The binder covers a short helix near the C-terminal end of the target, an acetyltransferase from Burkholderiaceae, together with the loop and the bit of strand that lead into it. Two leucines lie on the face of this helix, surrounded by the charged side chains of arginine, lysine and glutamate. All structures and binding outcomes described here are computed, and none has been checked by experiment.

The target sequence is: MRGVRRLFWRKLLRLNDVHPTVLFGGYGDISRDFHAGEYVYVGPGCRINPGVRVGSYSLLGPNVQIVGNDHVFDLPGVPIIFSGRPAFRPTQIGKDVWIGAGATILCGTTIGDGAVIASGAVVTRDIEPFTVVGGVPARLIRRRFPILRDELIHRKMLEAPAVPGGYCAPMAARQEA

The starting binder, and first parent sequence, is: SPPFADLSPAEQRALTREKYALARFHVRRWKAEAAEGPGPIAEADRALLIDYMRGQARKIESQAFLNWFLRLLG

Predicted complex (target, then binder):
């Protein structure tokens, strides 16, 4: 089932640079040059502009938008619509990044390995590895691993080749007894 | 990732600066932990940090970095 679903979404979305283990939760407006490594999940309703790369294990929640920085706006005497596009800058999302539902990521930013972006956050600047950020604009909340040993263990794991793991069980509707 | 020798000089300098910054950050965290926690736990974490930073030194092919890191760690 997972393998058939992976092939279906890759073909429907015409994505030729995503690893076969990538999972899609539904349809999205995703640029054909999108790159995703092993075991990436992309939730339904995402919008992903050109030039985005996502590292292994990363999880994009539903309705994540990777957009913006697509017009020059500082030419005196020239309206934005006629100013063209800025020089291309890739958007780099690291390994094991969790981007919460409804978050917006400005194109051209780098999100470091192991970062967590809270739901609804708006990321306008590069995000340091292994930090938890949130808000509009996003600001540091805390480190993901406050204990040094835990972060070093995790960093070493992310530097090894990706390996499969156990997926979460589907969330079940709760019923009161 | 490409080997360090295959990176441009600018990329090599950037990666090297990144490793030095990483080392300073982790040593500061370890020293704070060592000042507050049980000695045997701090010694185990020191050993893990050394092992991790040996791997980082290999990524930039730099014995000088490793030697500097070991002096910084104390």
């Amino acid at each position: 089932m997972r393998g058939v679903r992976r092939l279906f979404w890759r073909k429907l979305l015409r994505l030729n640079d995503v690893h076969p283990t990538v999972l899609f939760g539904g349809y999205g407006d995703i640029s054909r040059d999108f790159h995703a490594g092993e075991y990436v999940y992309v939730g339904p309703g995402c919008r992903i502009n050109p030039g985005v790369r996502v590292g292994s294990y990363s999880l994009l929640g539903p309705n994540v938008q990777i957009v913006g920085n697509d017009h020059v706006f500082d030419l005196p005497g020239v309206p934005i619509i006629f100013s063209g596009r800025p020089a291309f800058r890739p958007t780099q999302i690291g390994k094991d990044v969790w981007i919460g539902a409804g978050a917006t990521i400005l194109c051209g930013t780098t999100i470091g390995d192991g970062a967590v972006i809270a739901s609804g956050a708006v990321v306008t600047r590069d995000i340091e590895p292994f930090t938890v950020v949130g808000g509009v604009p996003a600001r540091l909340i805390r480190r993901r691993f406050p204990i040094l040993r835990d972060e070093l263990i995790h960093r070493k794991m992310l530097e090894a080749p990706a390996v499969p793991g156990g997926y979460c069980a589907p969330m079940a509707a709760r019923q009161e007894a | 990732s490409p080997p360090f020798a295959d990176l441009s000089p600018a990329e090599q300098r950037a990666l090297t600066r990144e490793k030095y910054a990483l080392a300073r950050f982790h040593v500061r965290r370890w020293k704070a932990e060592a000042a507050e926690g049980p000695g045997p736990i701090a010694e185990a974490d020191r050993a893990l940090l050394i092992d991790y930073m040996r791997g980082q030194a290999r990524k930039i092919e730099s014995q000088a970095f490793l030697n500097w890191f070991l002096r910084l760690l104390g």

Two binder helices meet this surface. The first lies against target residues R143 to L148 and reaches E151, L152 and R155, while the second follows the target helix from R149 to E159. Each candidate carries one or more swaps made in the parent sequence, the best design up to that point.

Introducing R29M into the binder sharply decreases its predicted affinity. In the parent sequence, R29 on the first helix hydrogen-bonds to the target backbone at F145 and P146, rests against L148 and forms a salt bridge with E151, despite the nearby positive charge of R143. Methionine cannot replace those polar bonds, which may be why the candidate has no reliable bound arrangement.

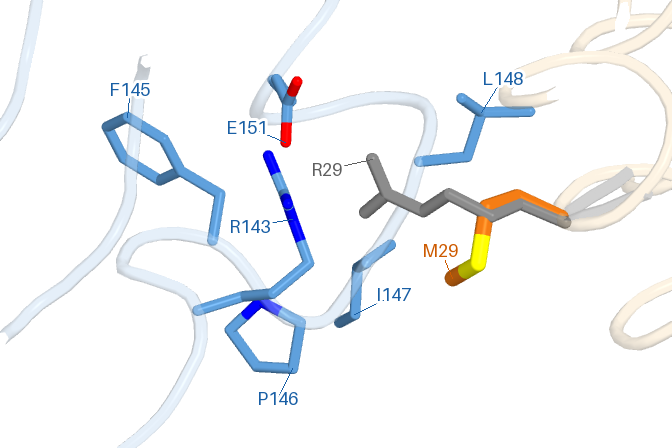
R29M overlaid on the parent's pose, with the old side chain in gray, the new one in orange, and target residues including R143, F145, P146 and E151 in blue. Throughout, dashed lines are the polar contacts of just the one model drawn; the text follows the consensus of the predictions, so the two can differ.

The predicted verdict on R29Q+L49V is much weaker binding. Glutamine is polar but lacks the charge and reach of arginine, and valine shortens a side chain that lay against target L152. The complex cannot be modelled with confidence, and the two effects cannot be separated, although the previous candidate suggests that losing R29 could suffice.

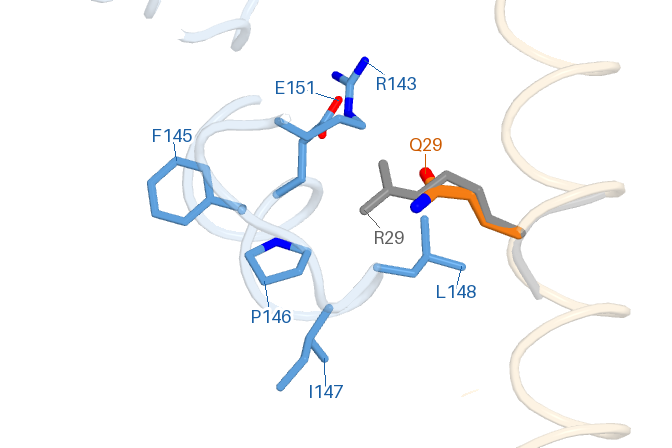
R29Q overlaid on the parent's pose, near target R143, F145, P146, L148 and E151.

Modelling suggests that, upon F25D, the binder gains a great deal of affinity. The phenylalanine leaned on target R143, whereas aspartate forms a salt bridge with it, plausibly also easing the repulsion between R143 and binder R29. Nearby, binder H26 gains a hydrogen bond to target E151 and leaves L152, while R29 settles against R143 and gives up its bond to P146. This candidate becomes the parent sequence.

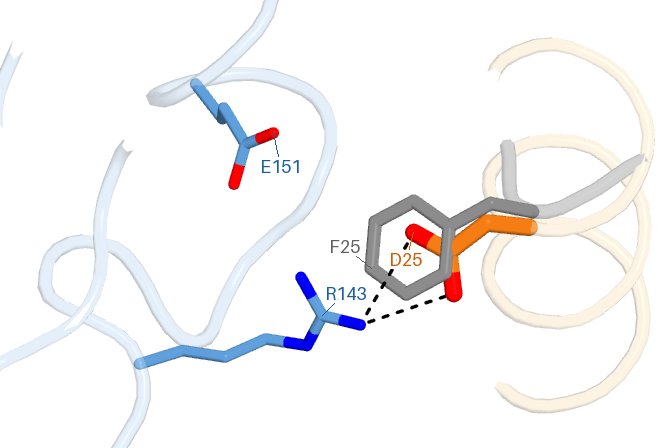
F25D beside target R143 and E151.

Consider A32E, which leaves predicted binding about where it was. Neither alanine nor glutamate makes a lasting contact with the target from this first-helix position, so the new charge appears to have no partner. The swap is not kept.

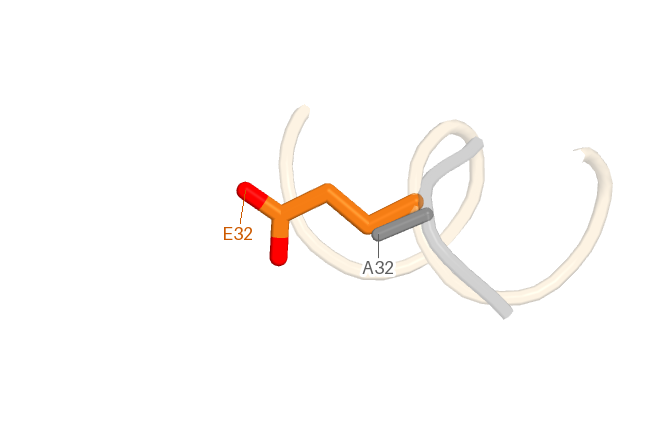
A32E, with no target residue near enough to be drawn.

The Y52A variant is predicted to bind the target far worse. From the second helix, the tyrosine lies across target L152, R155 and K156 and hydrogen-bonds to E159. Alanine offers neither the broad ring nor the hydroxyl, which probably explains why no convincing complex emerges.

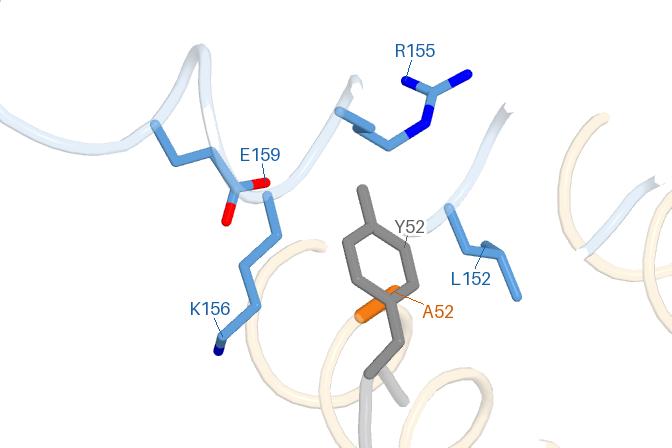
Y52A opposite target L152, R155, K156 and E159.

With D25Q+W30Y swapped in, the design ends up a stronger binder in prediction. Glutamine surrenders the salt bridge and only grazes target R143 and E151, and tyrosine brushes L148 as lightly as tryptophan did. Binder H26 also loses its contacts with target E151 and R155, and binder E33 stops resting on L148. The contacts do not explain the gain, and neither swap can be credited alone. Both pass into the parent sequence.

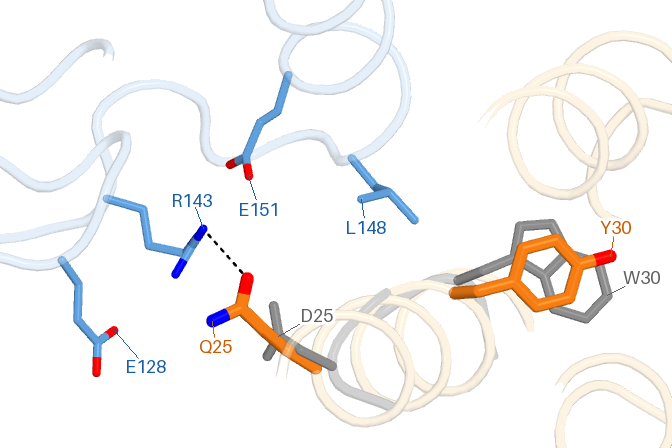
D25Q+W30Y with target E128, R143, L148 and E151.

Introducing D45Q greatly decreases the computed affinity. The aspartate, on the second helix, sits against target R149 and forms a salt bridge with it. With neutral glutamine the binder finds no dependable placement, suggesting that this charge pair helps to anchor the helix.

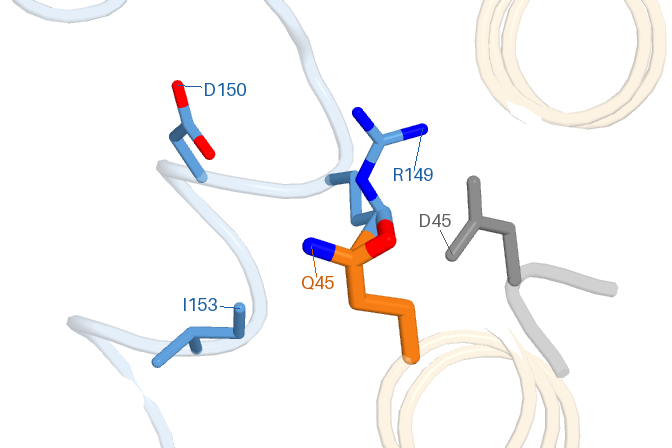
D45Q near target R149, D150 and I153.

For H26F, the verdict is improved predicted binding. Histidine in the parent sequence touches only target L148, but phenylalanine lies against L148, E151, L152 and R155. The larger, nonpolar ring seems to suit a patch formed by the two leucines and the carbon stems of their charged neighbours. The swap is carried forward.

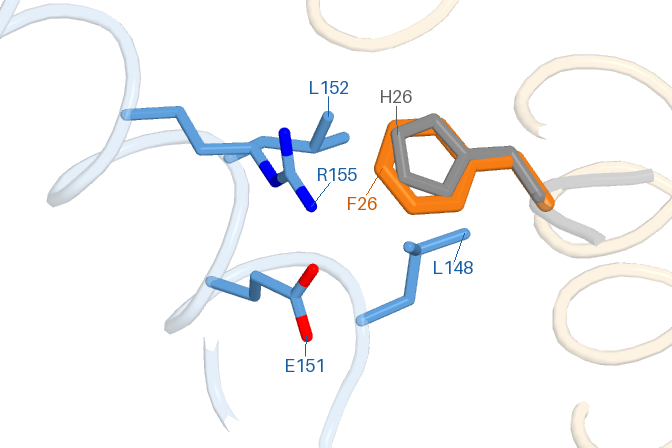
H26F among target L148, E151, L152 and R155.

Modelling suggests that, upon E33S, the binder loses affinity. The glutamate reaches from the first helix to hydrogen-bond with the backbone of target L148. Serine can also form hydrogen bonds, but it is presumably too short to span this gap and makes no persistent contact.

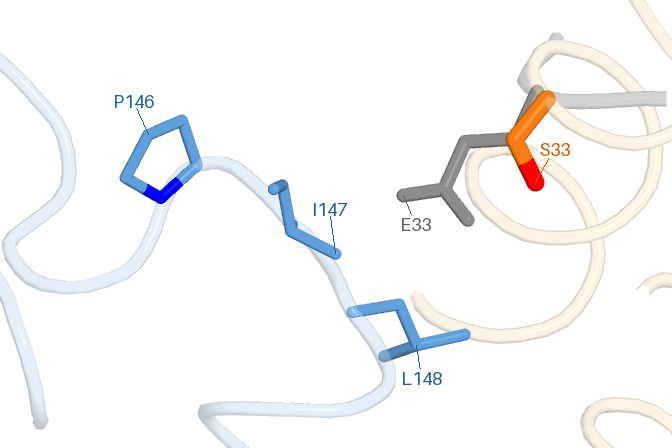
E33S beside target P146, I147 and L148.

Consider Q25M, which worsens predicted binding. In the current parent sequence, Q25 hydrogen-bonds to target R143, whereas methionine merely rests against it. Binder Y52 also moves its hydrogen bond from target E159 to R155, and added packing by binder Y30 and L48 does not compensate. Together with F25D, this suggests that R143 is better met by a polar partner than by a hydrophobic one.

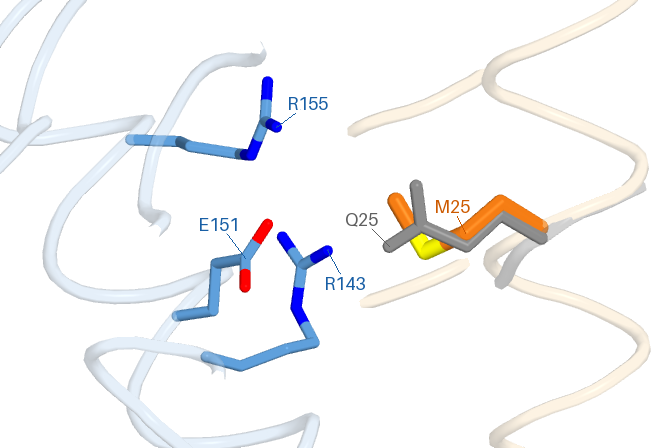
Q25M with target R143, E151 and R155.

The D45E+D51W variant is expected to bind far more weakly. Glutamate keeps the negative charge at position 45, touching target L148 and R149 and bonding to the R149 backbone, but the salt bridge is gone. Tryptophan likewise replaces the salt bridge between binder D51 and target K156 with simple packing. Losing both ion pairs from the second helix is a likely cause, although the share of each swap is unknown.

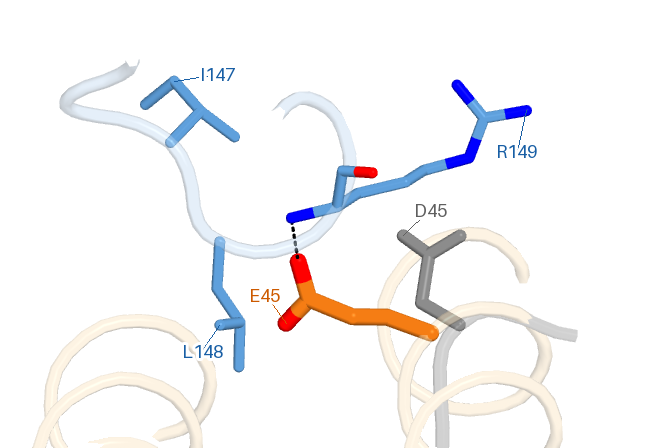
D45E beside target I147, L148 and R149.

With R29Y+Y30G swapped in, the design ends up a much weaker binder in the model. Tyrosine at position 29 touches and hydrogen-bonds to target R143, but abandons the arginine's links to F145, L148 and E151. Glycine remains marginal to the interface, yet its flexibility may loosen the first helix. Either swap could contribute, and new packing by binder E33 and L48 does not rescue the pair.

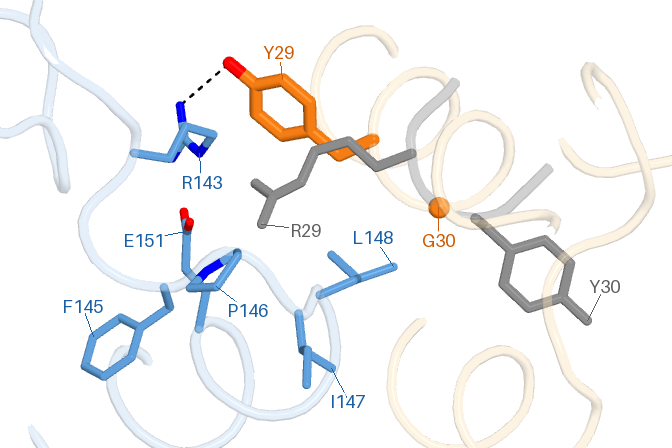
R29Y+Y30G facing target R143, F145, L148 and E151.

Introducing E33I steeply decreases predicted affinity. Isoleucine only skims target L148, and its side chain cannot accept the backbone hydrogen bond that glutamate did. Binder L48 picks up a contact with target R149, but a nonpolar group appears poorly suited to the backbone facing position 33.

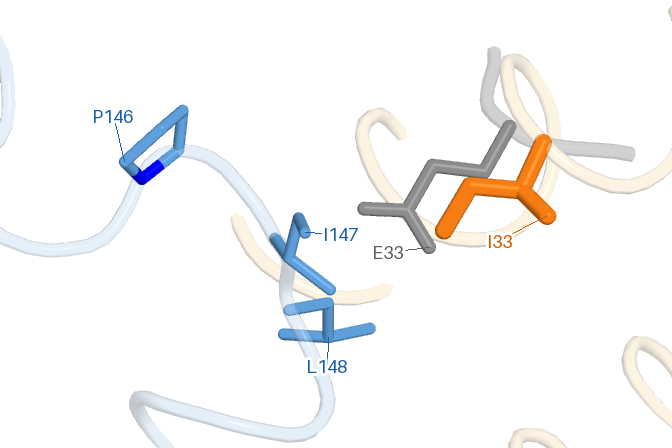
E33I near target P146, I147 and L148.

The computed verdict on D51E is essentially steady binding. Glutamate preserves the salt bridge with target K156, and binder L48 gains a contact with the same lysine. The flexible lysine probably accommodates either length of acid. The parent sequence retains D51.

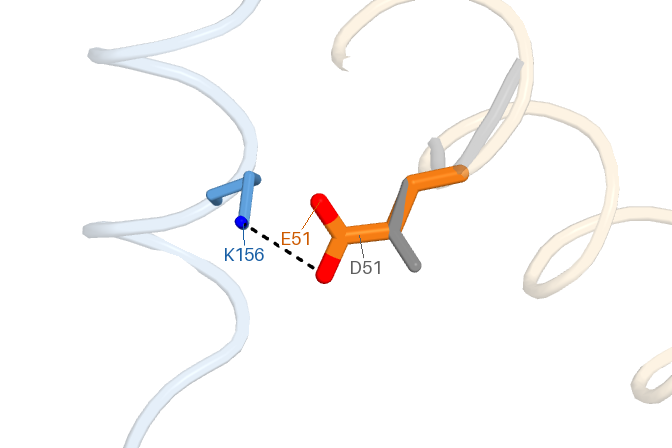
D51E with target K156.

Modelling suggests that, upon L49V+Y52D, the binder suffers a large loss of affinity. Valine still touches target L152, as does the aspartate, which also forms a salt bridge with R155. However, the ring's packing against R155 and K156 disappears, a negative charge now sits close to target E159, and binder positions 52 and 56 both lose their hydrogen bonds to that glutamate. The contacts point toward Y52D, although neither swap is tested alone.

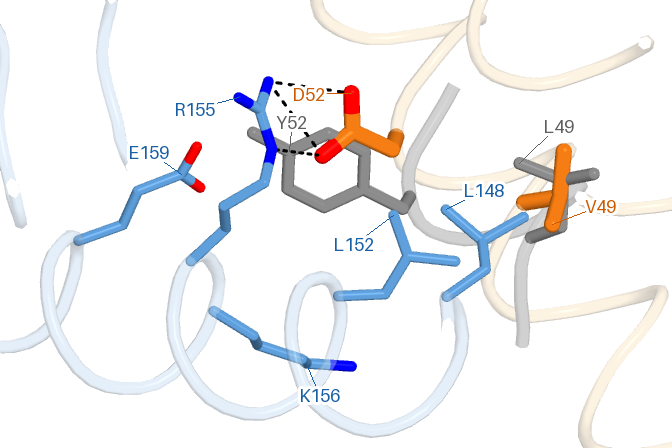
L49V+Y52D opposite target L148, L152, R155, K156 and E159.

Consider F26A, which weakens modelled binding. Alanine keeps the contact with target L148 but cannot reach E151, L152 or R155. This mirrors H26F and supports the inference that position 26 contributes by covering the whole patch.

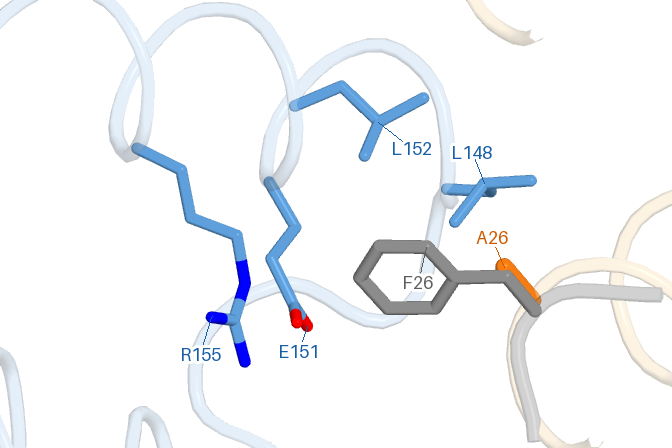
F26A with target L148, E151, L152 and R155.

The F26L+Y52F variant is predicted to bind the target less well. Leucine makes only glancing contact with target L148, E151 and L152, and binder R29 slips off L148. Phenylalanine at position 52 preserves the ring's packing but lacks the hydroxyl that bonded to target E159. Looser packing, the missing bond or both may be responsible.

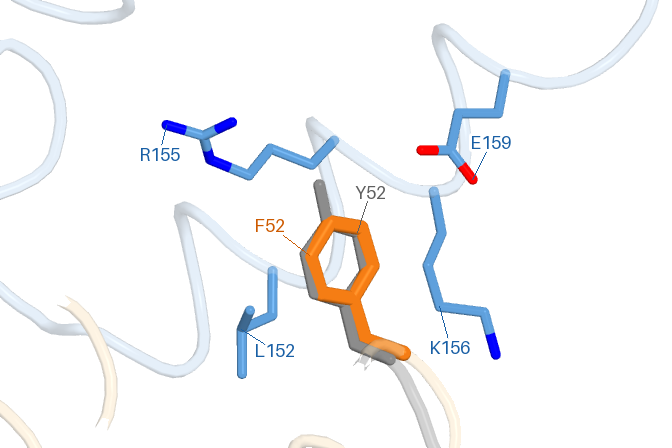
Y52F with target L152, R155, K156 and E159.

With E33F swapped in, the design ends up a far weaker binder by prediction. The hydrogen bond to the backbone of target L148 is lost, and the ring finds no stable contact in its place. All three replacements of E33 forfeit this bond, and the two hydrophobic ones fare worst, perhaps because they suit the polar backbone least.

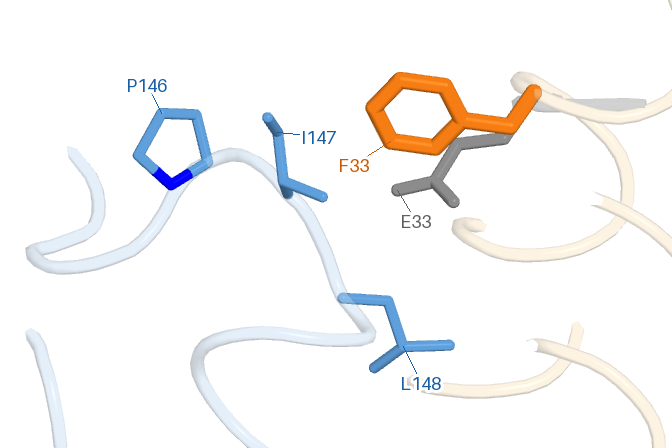
E33F beside target P146, I147 and L148.

The best design overall is the parent sequence established by H26F, which differs from the start by F25Q+H26F+W30Y. Its interface is modelled with confidence, and it is predicted to bind far better than the starting binder.

Its sequence is: SPPFADLSPAEQRALTREKYALARQFVRRYKAEAAEGPGPIAEADRALLIDYMRGQARKIESQAFLNWFLRLLG

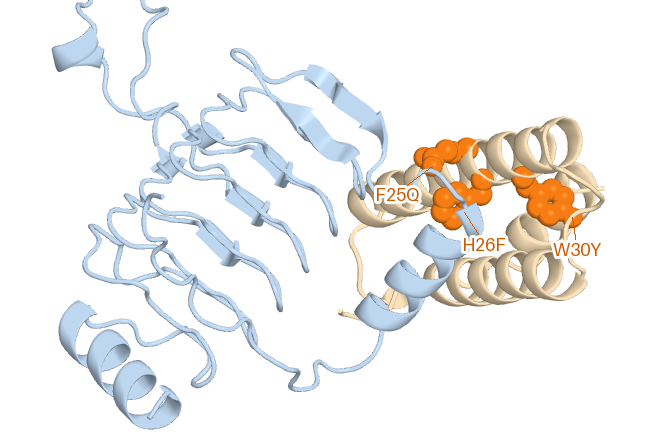
The whole final complex, with the target in pale blue, the binder in pale orange, and the side chains of F25Q+H26F+W30Y as orange spheres.

The predictions favor a binder that covers target L148 and L152 with hydrophobic side chains and gives the surrounding polar groups specific partners. On the binder's first helix, this means a polar residue at 25 for target R143, phenylalanine at 26 across the leucine patch, arginine at 29 for E151 and the F145 backbone, and glutamate at 33 for the L148 backbone. Tyrosine at 30 is supported only in combination with Q25, and position 32 tolerates alanine or glutamate. On the second helix, the predictions favor aspartate at 45 for target R149, either acid at 51 for K156, and tyrosine at 52 to span the target helix and bond to E159. Binder L48 and L49 against L152, and binder Q56 and K59 at E159, complete the modelled interface, although none is varied alone.

The changes to avoid, by the same predictions, are replacing R29, neutralizing D45, shrinking the rings at 26 and 52, and placing hydrophobic side chains at 25 or 33, where the target offers a hydrogen-bond partner.